Q: What is the starting design, and how does it sit on its target?

A: It is a nanobody against a nucleotidyltransferase-like protein from Schleiferia thermophila, and the model cannot place it reliably. The structures and every change in binding are predictions, not measurements.

Q: These are the sequences, numbered straight along each chain with no antibody scheme.

Target: MIFGISYSIPEVILKLSEINESTALLAGKYHDVQYLCSFFKVKVLYLVGSAARAQHQQGEDFDFLVDFTENNPDERAKLLIALKNQLNSLFNIHIDLYEINDPEVEQPIHHKSEKILIYRK

Starting nanobody: QVQLQESGGGLVQAGGSLRLSCAASGTTISTRNMGWYRQAPGKEREFVATISDDGNAYYADSVKGRFTISRDNAKNTVYLQMNSLKPEDTAVYYCAVKEVRGGFTHYWGQGTQVTVSS

The predicted pose of the binder on its target:
């Protein structure tokens, strides 16, 4: 479990930069991701999936879980689509983006060893 | 229960083409990201291509311009068109679906052998 230990954000960036070119791109675009999260009312953003397990292969999609400060479900759905599109454009890689409380992902993914904190408001 | 069944592998000479198919059951691929991976003898399984639920495709650098992933939602089937095949493309090819429940892990088919002779 490579990312199950509580790392500071600079340590996460360093470790991501060492896996492959795709995760190095994510690490290099870290400040752009911070800007997008602020712009789209993100409360918290986690990296999950193969990248969080340090098993990511170059060219694979990135998987994220997000929580927004917006309480209206219809407005959150619009923010989700917009953020997904901007992250996809930023990396030119497919982005899977789900809300933290999406019933499809809720159960096992909330285990902290399966996610890396990328942004917190 | 999700099942993925690959077909279309075989022996082909370098420069040739093959089309792999992956028939899915127990899930509806129209709402899923689907992918192809391959494993050559003595190597780790490597990413080849993915197609998102909205139809956007992404490829490993080693296959860009030669391989095309596509889907037919009505047949619940994903395809990999492989052109300009090289001996280094020799591998067992696996279809994959990302299982959102369980931490975004892949569910795999049994694989189909592709052998490219020089």

Each mutant is built on, and compared with, the best design so far, the template. What does F104Y in the binder's CDR3 do?

A: It ranks worse and is dropped. The ring gains a hydroxyl, but neither version has a dependable pose, so contacts cannot say why.

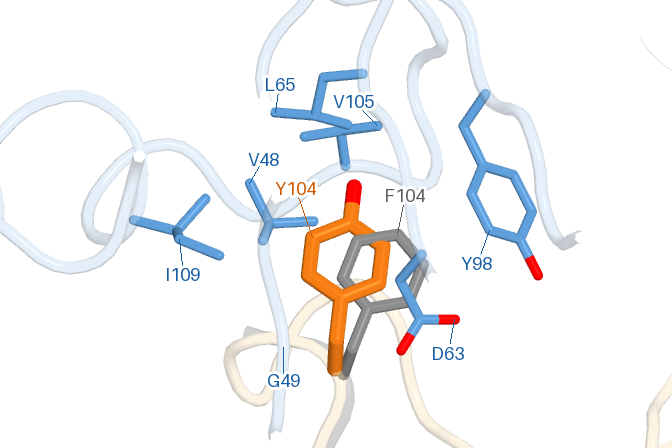
F104Y near target V48, L65 and Y98, with the old side chain gray, the new one orange and target residues blue. These views use one predicted model apiece and draw its polar contacts as dashes; the text counts only contacts that most of the models share.

Q: What about N33K in CDR1 with R101K in CDR3?

A: The pair is expected to hurt. One mutation adds a positive charge and the other preserves one. Placement stays uncertain, and the template is unchanged.

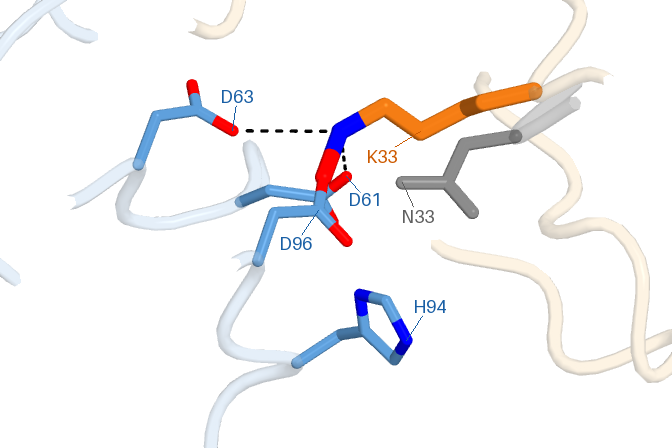
N33K with target D61, D63, H94 and D96.

Q: And K98R with G102P, both in CDR3?

A: This mutant is inferior by the score and is set aside. Arginine enlarges a charged group and proline restricts the backbone, but there are no trustworthy contacts to interpret.

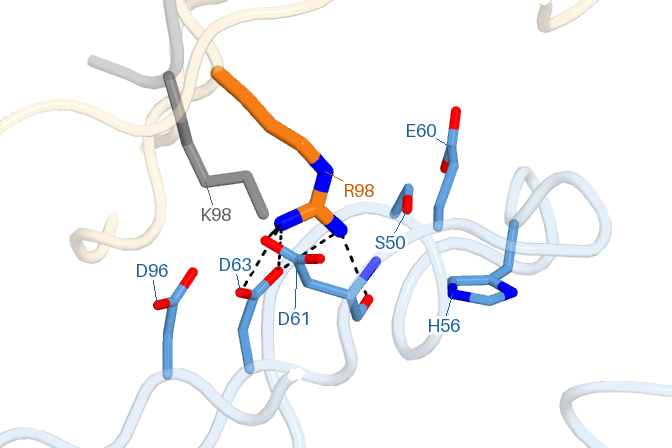
K98R with target E60, D61, D63 and D96.

Q: Suppose R32T in CDR1, Y58F in CDR2, and V100W and R101Y in CDR3 come together?

A: The mutant is less likely to bind, by the model. Shedding two positive charges and adding aromatic bulk yields no settled pose, so the template stays.

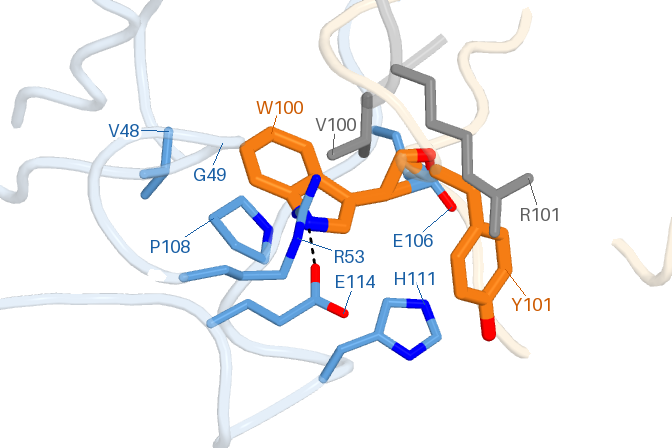
V100W and R101Y near target R53, E106 and H111, with the old binder overlaid on the new pose.

Q: How does N33K fare alongside G102M?

A: It ranks about level and is not adopted. Both side chains grow longer, yet the nanobody's position remains unresolved.

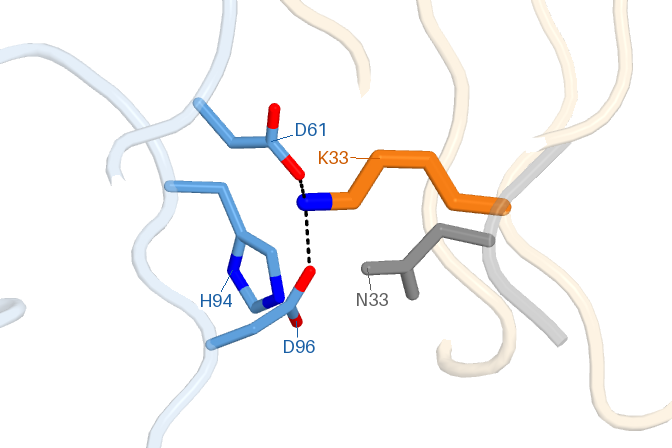
N33K with target D61, H94 and D96.

Q: What does K98H do alone?

A: It ranks worse and is discarded. A long, positive side chain becomes a mostly neutral ring, with no reliable interface to explain the decline.

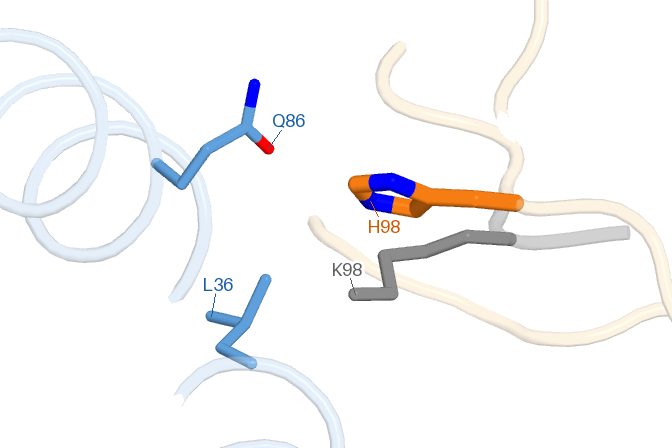
K98H near target L36 and Q86, with the old binder overlaid on the new pose.

Q: And S52L in CDR2?

A: That is expected to hurt, so serine stays. Leucine is larger and nonpolar, but its surroundings are too uncertain to suggest a cause.

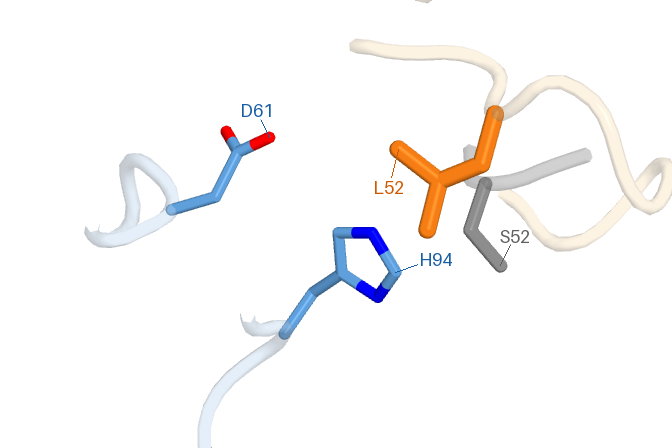
S52L with target D61 and H94.

Q: What about Y58K?

A: It is inferior by the score. Trading the aromatic ring for a flexible positive chain leaves the pose in doubt, and tyrosine is retained.

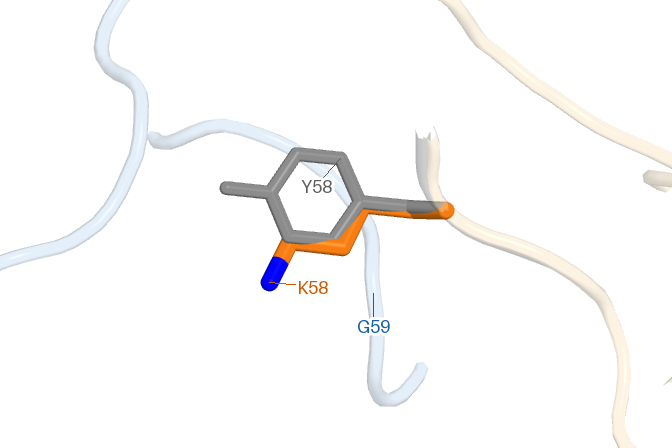
Y58K near target G59, with the old binder overlaid on the new pose.

Q: What happens with R101G?

A: The ranking hardly moves. The whole side chain goes, but neither version docks convincingly. The starting design remains the template.

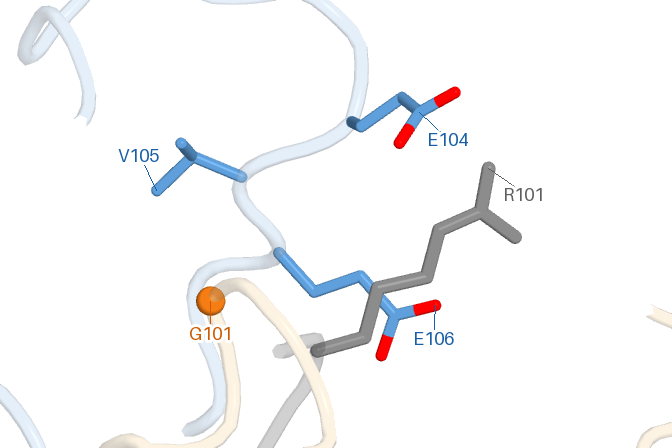
R101G with target E104, V105 and E106.

Q: And V100P in CDR3?

A: It ranks better and becomes the template. A definite pose emerges, with the proline resting against the target's strand residue Y98 and loop residue V105, and a hydrogen bond joining its backbone to that of target E106. Proline may hold CDR3 in a suitable shape while its ring covers this nonpolar patch.

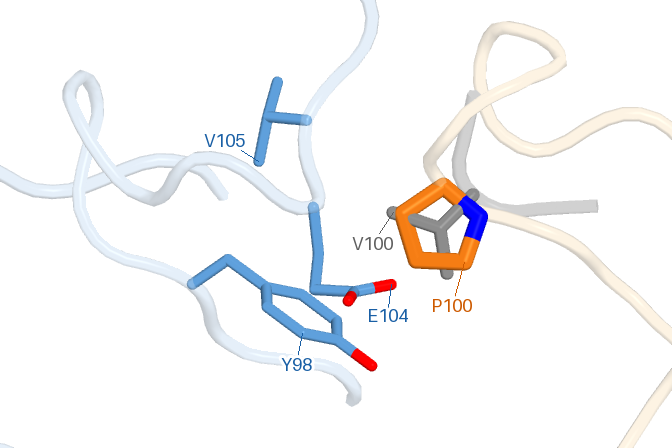
V100P with target Y98, E104 and V105.

Q: On that template, what do N33D and Y58R do?

A: The modelled interface deteriorates sharply, and the pair is rejected. In the template, binder N33 hydrogen-bonds to target D61 and H94, while binder Y58 hydrogen-bonds to target N88 and lies against I93 and H94. The mutant has no dependable pose. An aspartate could repel target D61, although the two mutations cannot be separated.

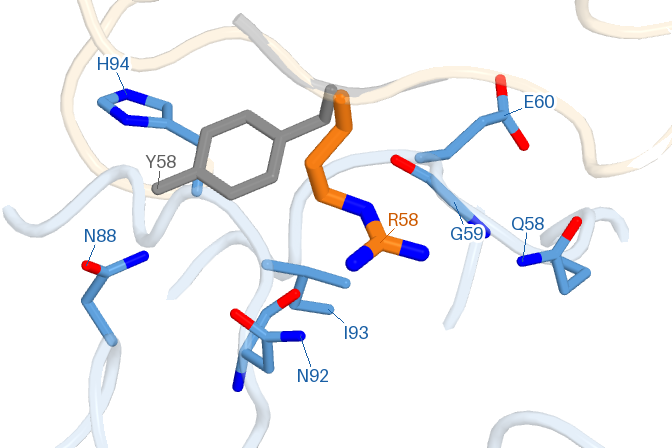
Y58R near target N88, I93 and H94, with the mutant overlaid on the template's pose.

Q: How about T31N in CDR1 with K98R?

A: This ranks far worse and is dropped. Binder T31 only grazes target Y98, whereas binder K98 forms salt bridges with target D61 and D63. The mutant's placement becomes uncertain. Arginine's broader tip may fit those aspartates poorly, but K98R is not isolated here.

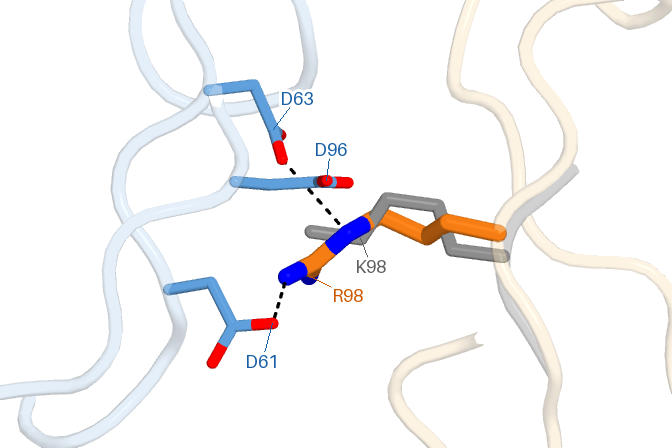
K98R with target D61, D63 and D96.

Q: What does R101G do with P100 present?

A: It is far less likely to bind, by the model, so arginine stays. Binder R101 lies against target E104, forming a salt bridge and a backbone-to-backbone hydrogen bond. With glycine the pose dissolves, perhaps through lost side-chain contact and a looser loop. The same mutation may have made little difference earlier because there was no settled interface to lose.

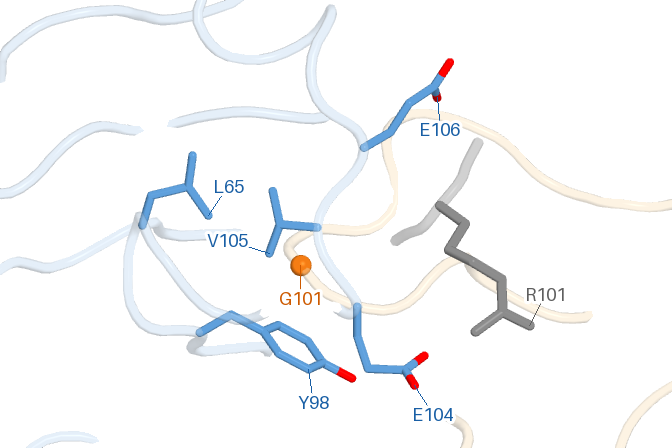
R101G near target E104, V105 and E106, with the mutant overlaid on the template's pose.

Q: And D53F in CDR2 with F104A?

A: The pair is expected to hurt badly and is not kept. Binder D53 has a salt bridge to K84 on a target helix, and binder F104 nestles among target V48, D63, L65, Y98 and I109. The mutant cannot be placed reliably. It removes both a charge pair and a large nonpolar contact, and either could matter.

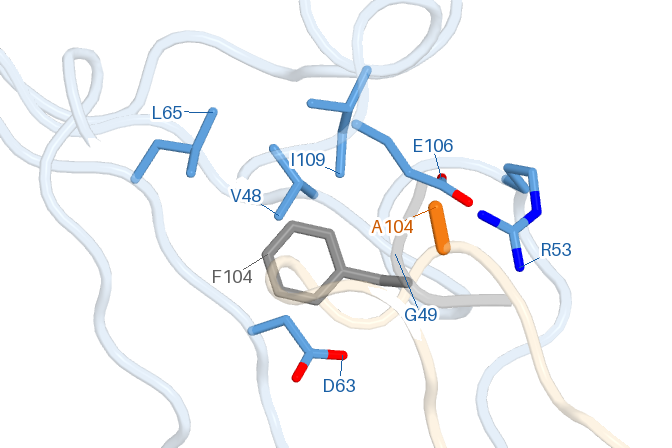
F104A with target V48, D63, L65 and I109.

Q: What about N33Y, Y58S, K98V and F104V together?

A: The mutant is far inferior by the score, and the template holds. No clear pose survives. Binder N33 and Y58 both contact target H94 in the template, while the valines can supply neither binder K98's charge nor F104's reach into the largely nonpolar patch. Blame cannot be assigned to any one mutation.

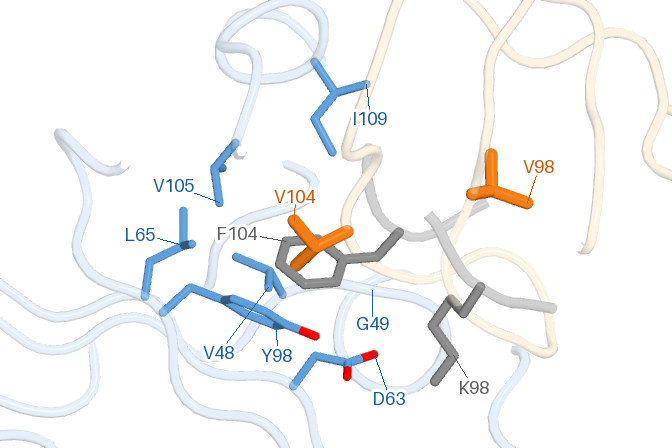
F104V and K98V with target V48, D63, L65 and Y98.

Q: What comes of S52H, N56S and Y58A in CDR2, plus T105R in CDR3?

A: The modelled interface improves greatly, and this becomes the template. Binder H52 keeps serine's contact with target H94 and adds a hydrogen bond to target D61. Binder S56 brushes H94, where asparagine had no stable partner. Binder A58 gives up tyrosine's contacts with target N88, I93 and H94 and just reaches G59. Binder R105, unlike threonine, engages the target, forming a salt bridge with E114 and lying against R53 despite their shared charge.

Elsewhere, the binder's framework D61 gains packing and a backbone hydrogen bond with target Q58. Binder N33 stops packing against H94, and binder D53 loses its bridge to K84. The new polar pairings may outweigh the losses, but the credit belongs to all four mutations jointly.

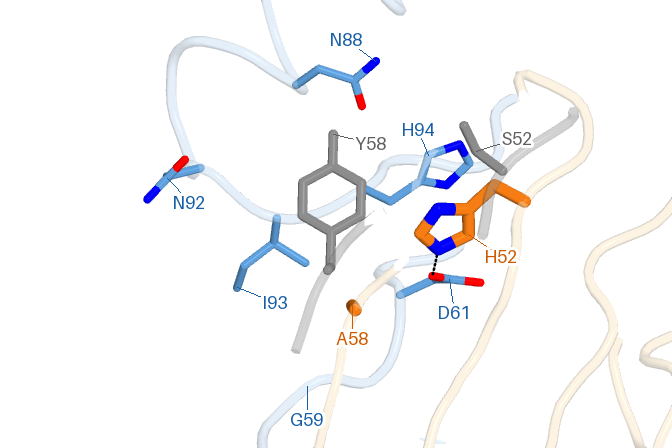
Y58A and S52H with target G59, D61, I93 and H94.

Q: And R101K on this template?

A: It ranks about the same, so arginine remains. Lysine preserves both the packing and the backbone hydrogen bond with target E104, suggesting that either long, positive side chain serves. Binder F104 loses contact with target I109.

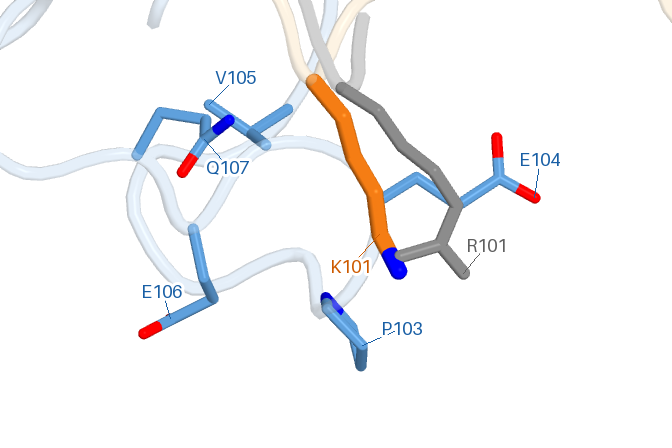
R101K with target E104, V105 and E106.

Q: What do T31K and G102N do?

A: This mutant is superior by the score and takes over as the template. Binder position 31 has no consistent target contact before or after, and position 102 still only skims target E106. Binder F104 again loses I109. These contacts do not explain the gain.

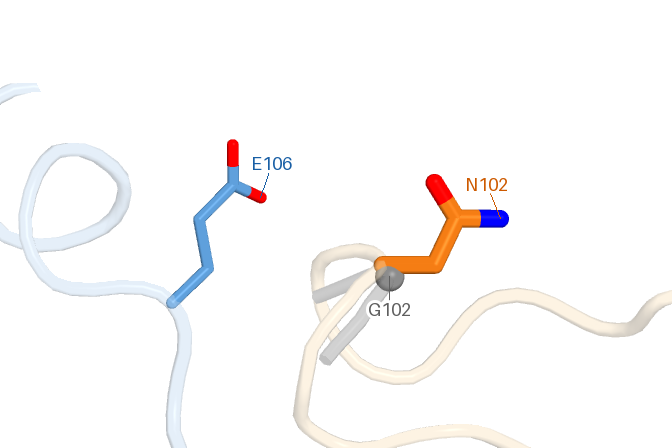
G102N with target E106.

Q: How about K31N, R32Y, S56D and R105S?

A: The modelled interface deteriorates, and none is carried forward. Binder position 31 stays without a partner. Binder Y32 trades arginine's salt bridge with target E104 for a hydrogen bond and packing, and D56 loses serine's light touch on target H94. Binder S105 gives up the bridge to target E114 and scarcely reaches R53. Binder Y59 also loses a backbone hydrogen bond to target Q58. Removing three positive charges and adding a negative one plausibly suits this acidic surface poorly, though no single mutation is isolated.

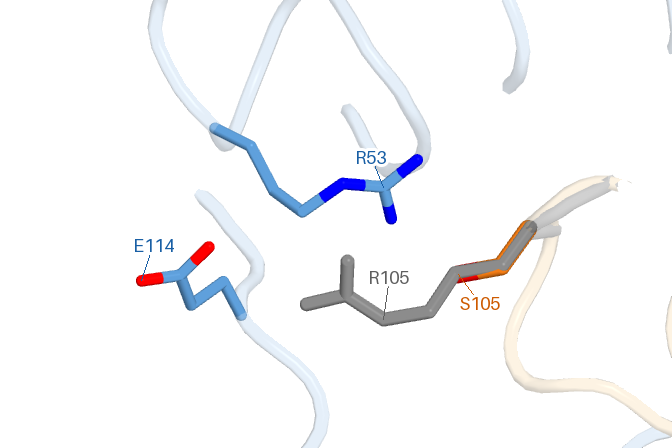
R105S with target R53 and E114.

Q: Which design is best overall?

A: The one carrying T31K, S52H, N56S, Y58A, V100P, G102N and T105R. It ranks far better than the start and has a confidently predicted interface.

Its sequence: QVQLQESGGGLVQAGGSLRLSCAASGTTISKRNMGWYRQAPGKEREFVATIHDDGSAAYADSVKGRFTISRDNAKNTVYLQMNSLKPEDTAVYYCAVKEPRNGFRHYWGQGTQVTVSS

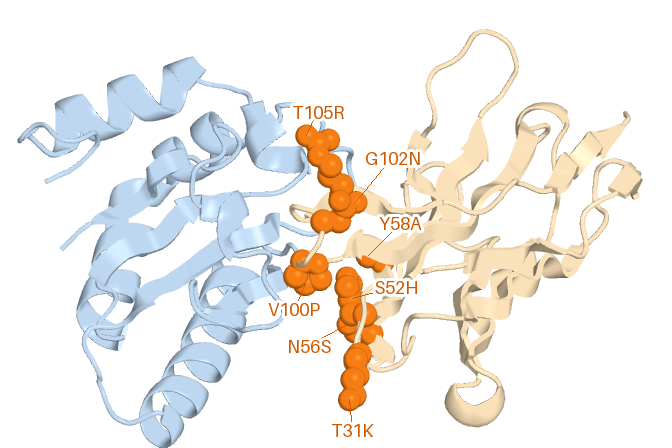
The final complex, with the target pale blue, the binder pale orange and side chains that differ from the start as orange spheres.

Q: What does this target want from a binder?

A: The predictions favor a CDR3 that combines nonpolar packing with well-placed positive charges. Proline at binder 100 covers target Y98 and V105, and is the only mutation to help on its own. Phenylalanine at 104 fits against target V48, D63, L65 and Y98. Lysine at 98 pairs with target D61, D63 and D96. Arginines at 32 and 105 bridge to target E104 and E114 respectively, while arginine or lysine at 101 lies along E104.

Around that core, binder N33 offers a hydrogen bond to target D61, and H52 a ring against H94. The binder's framework residues Y37, R45, F47 and D61, with Y59 of CDR2, hold the target loop from Q57 to E60, largely through hydrogen bonds.

The predictions argue against glycine at 101 in the docked design. With less certainty, since the evidence comes from combined mutations or uncertain poses, they also discourage replacing K98, shrinking F104 or adding a hydroxyl to it, and making the binder more negative where it faces the target's acidic residues.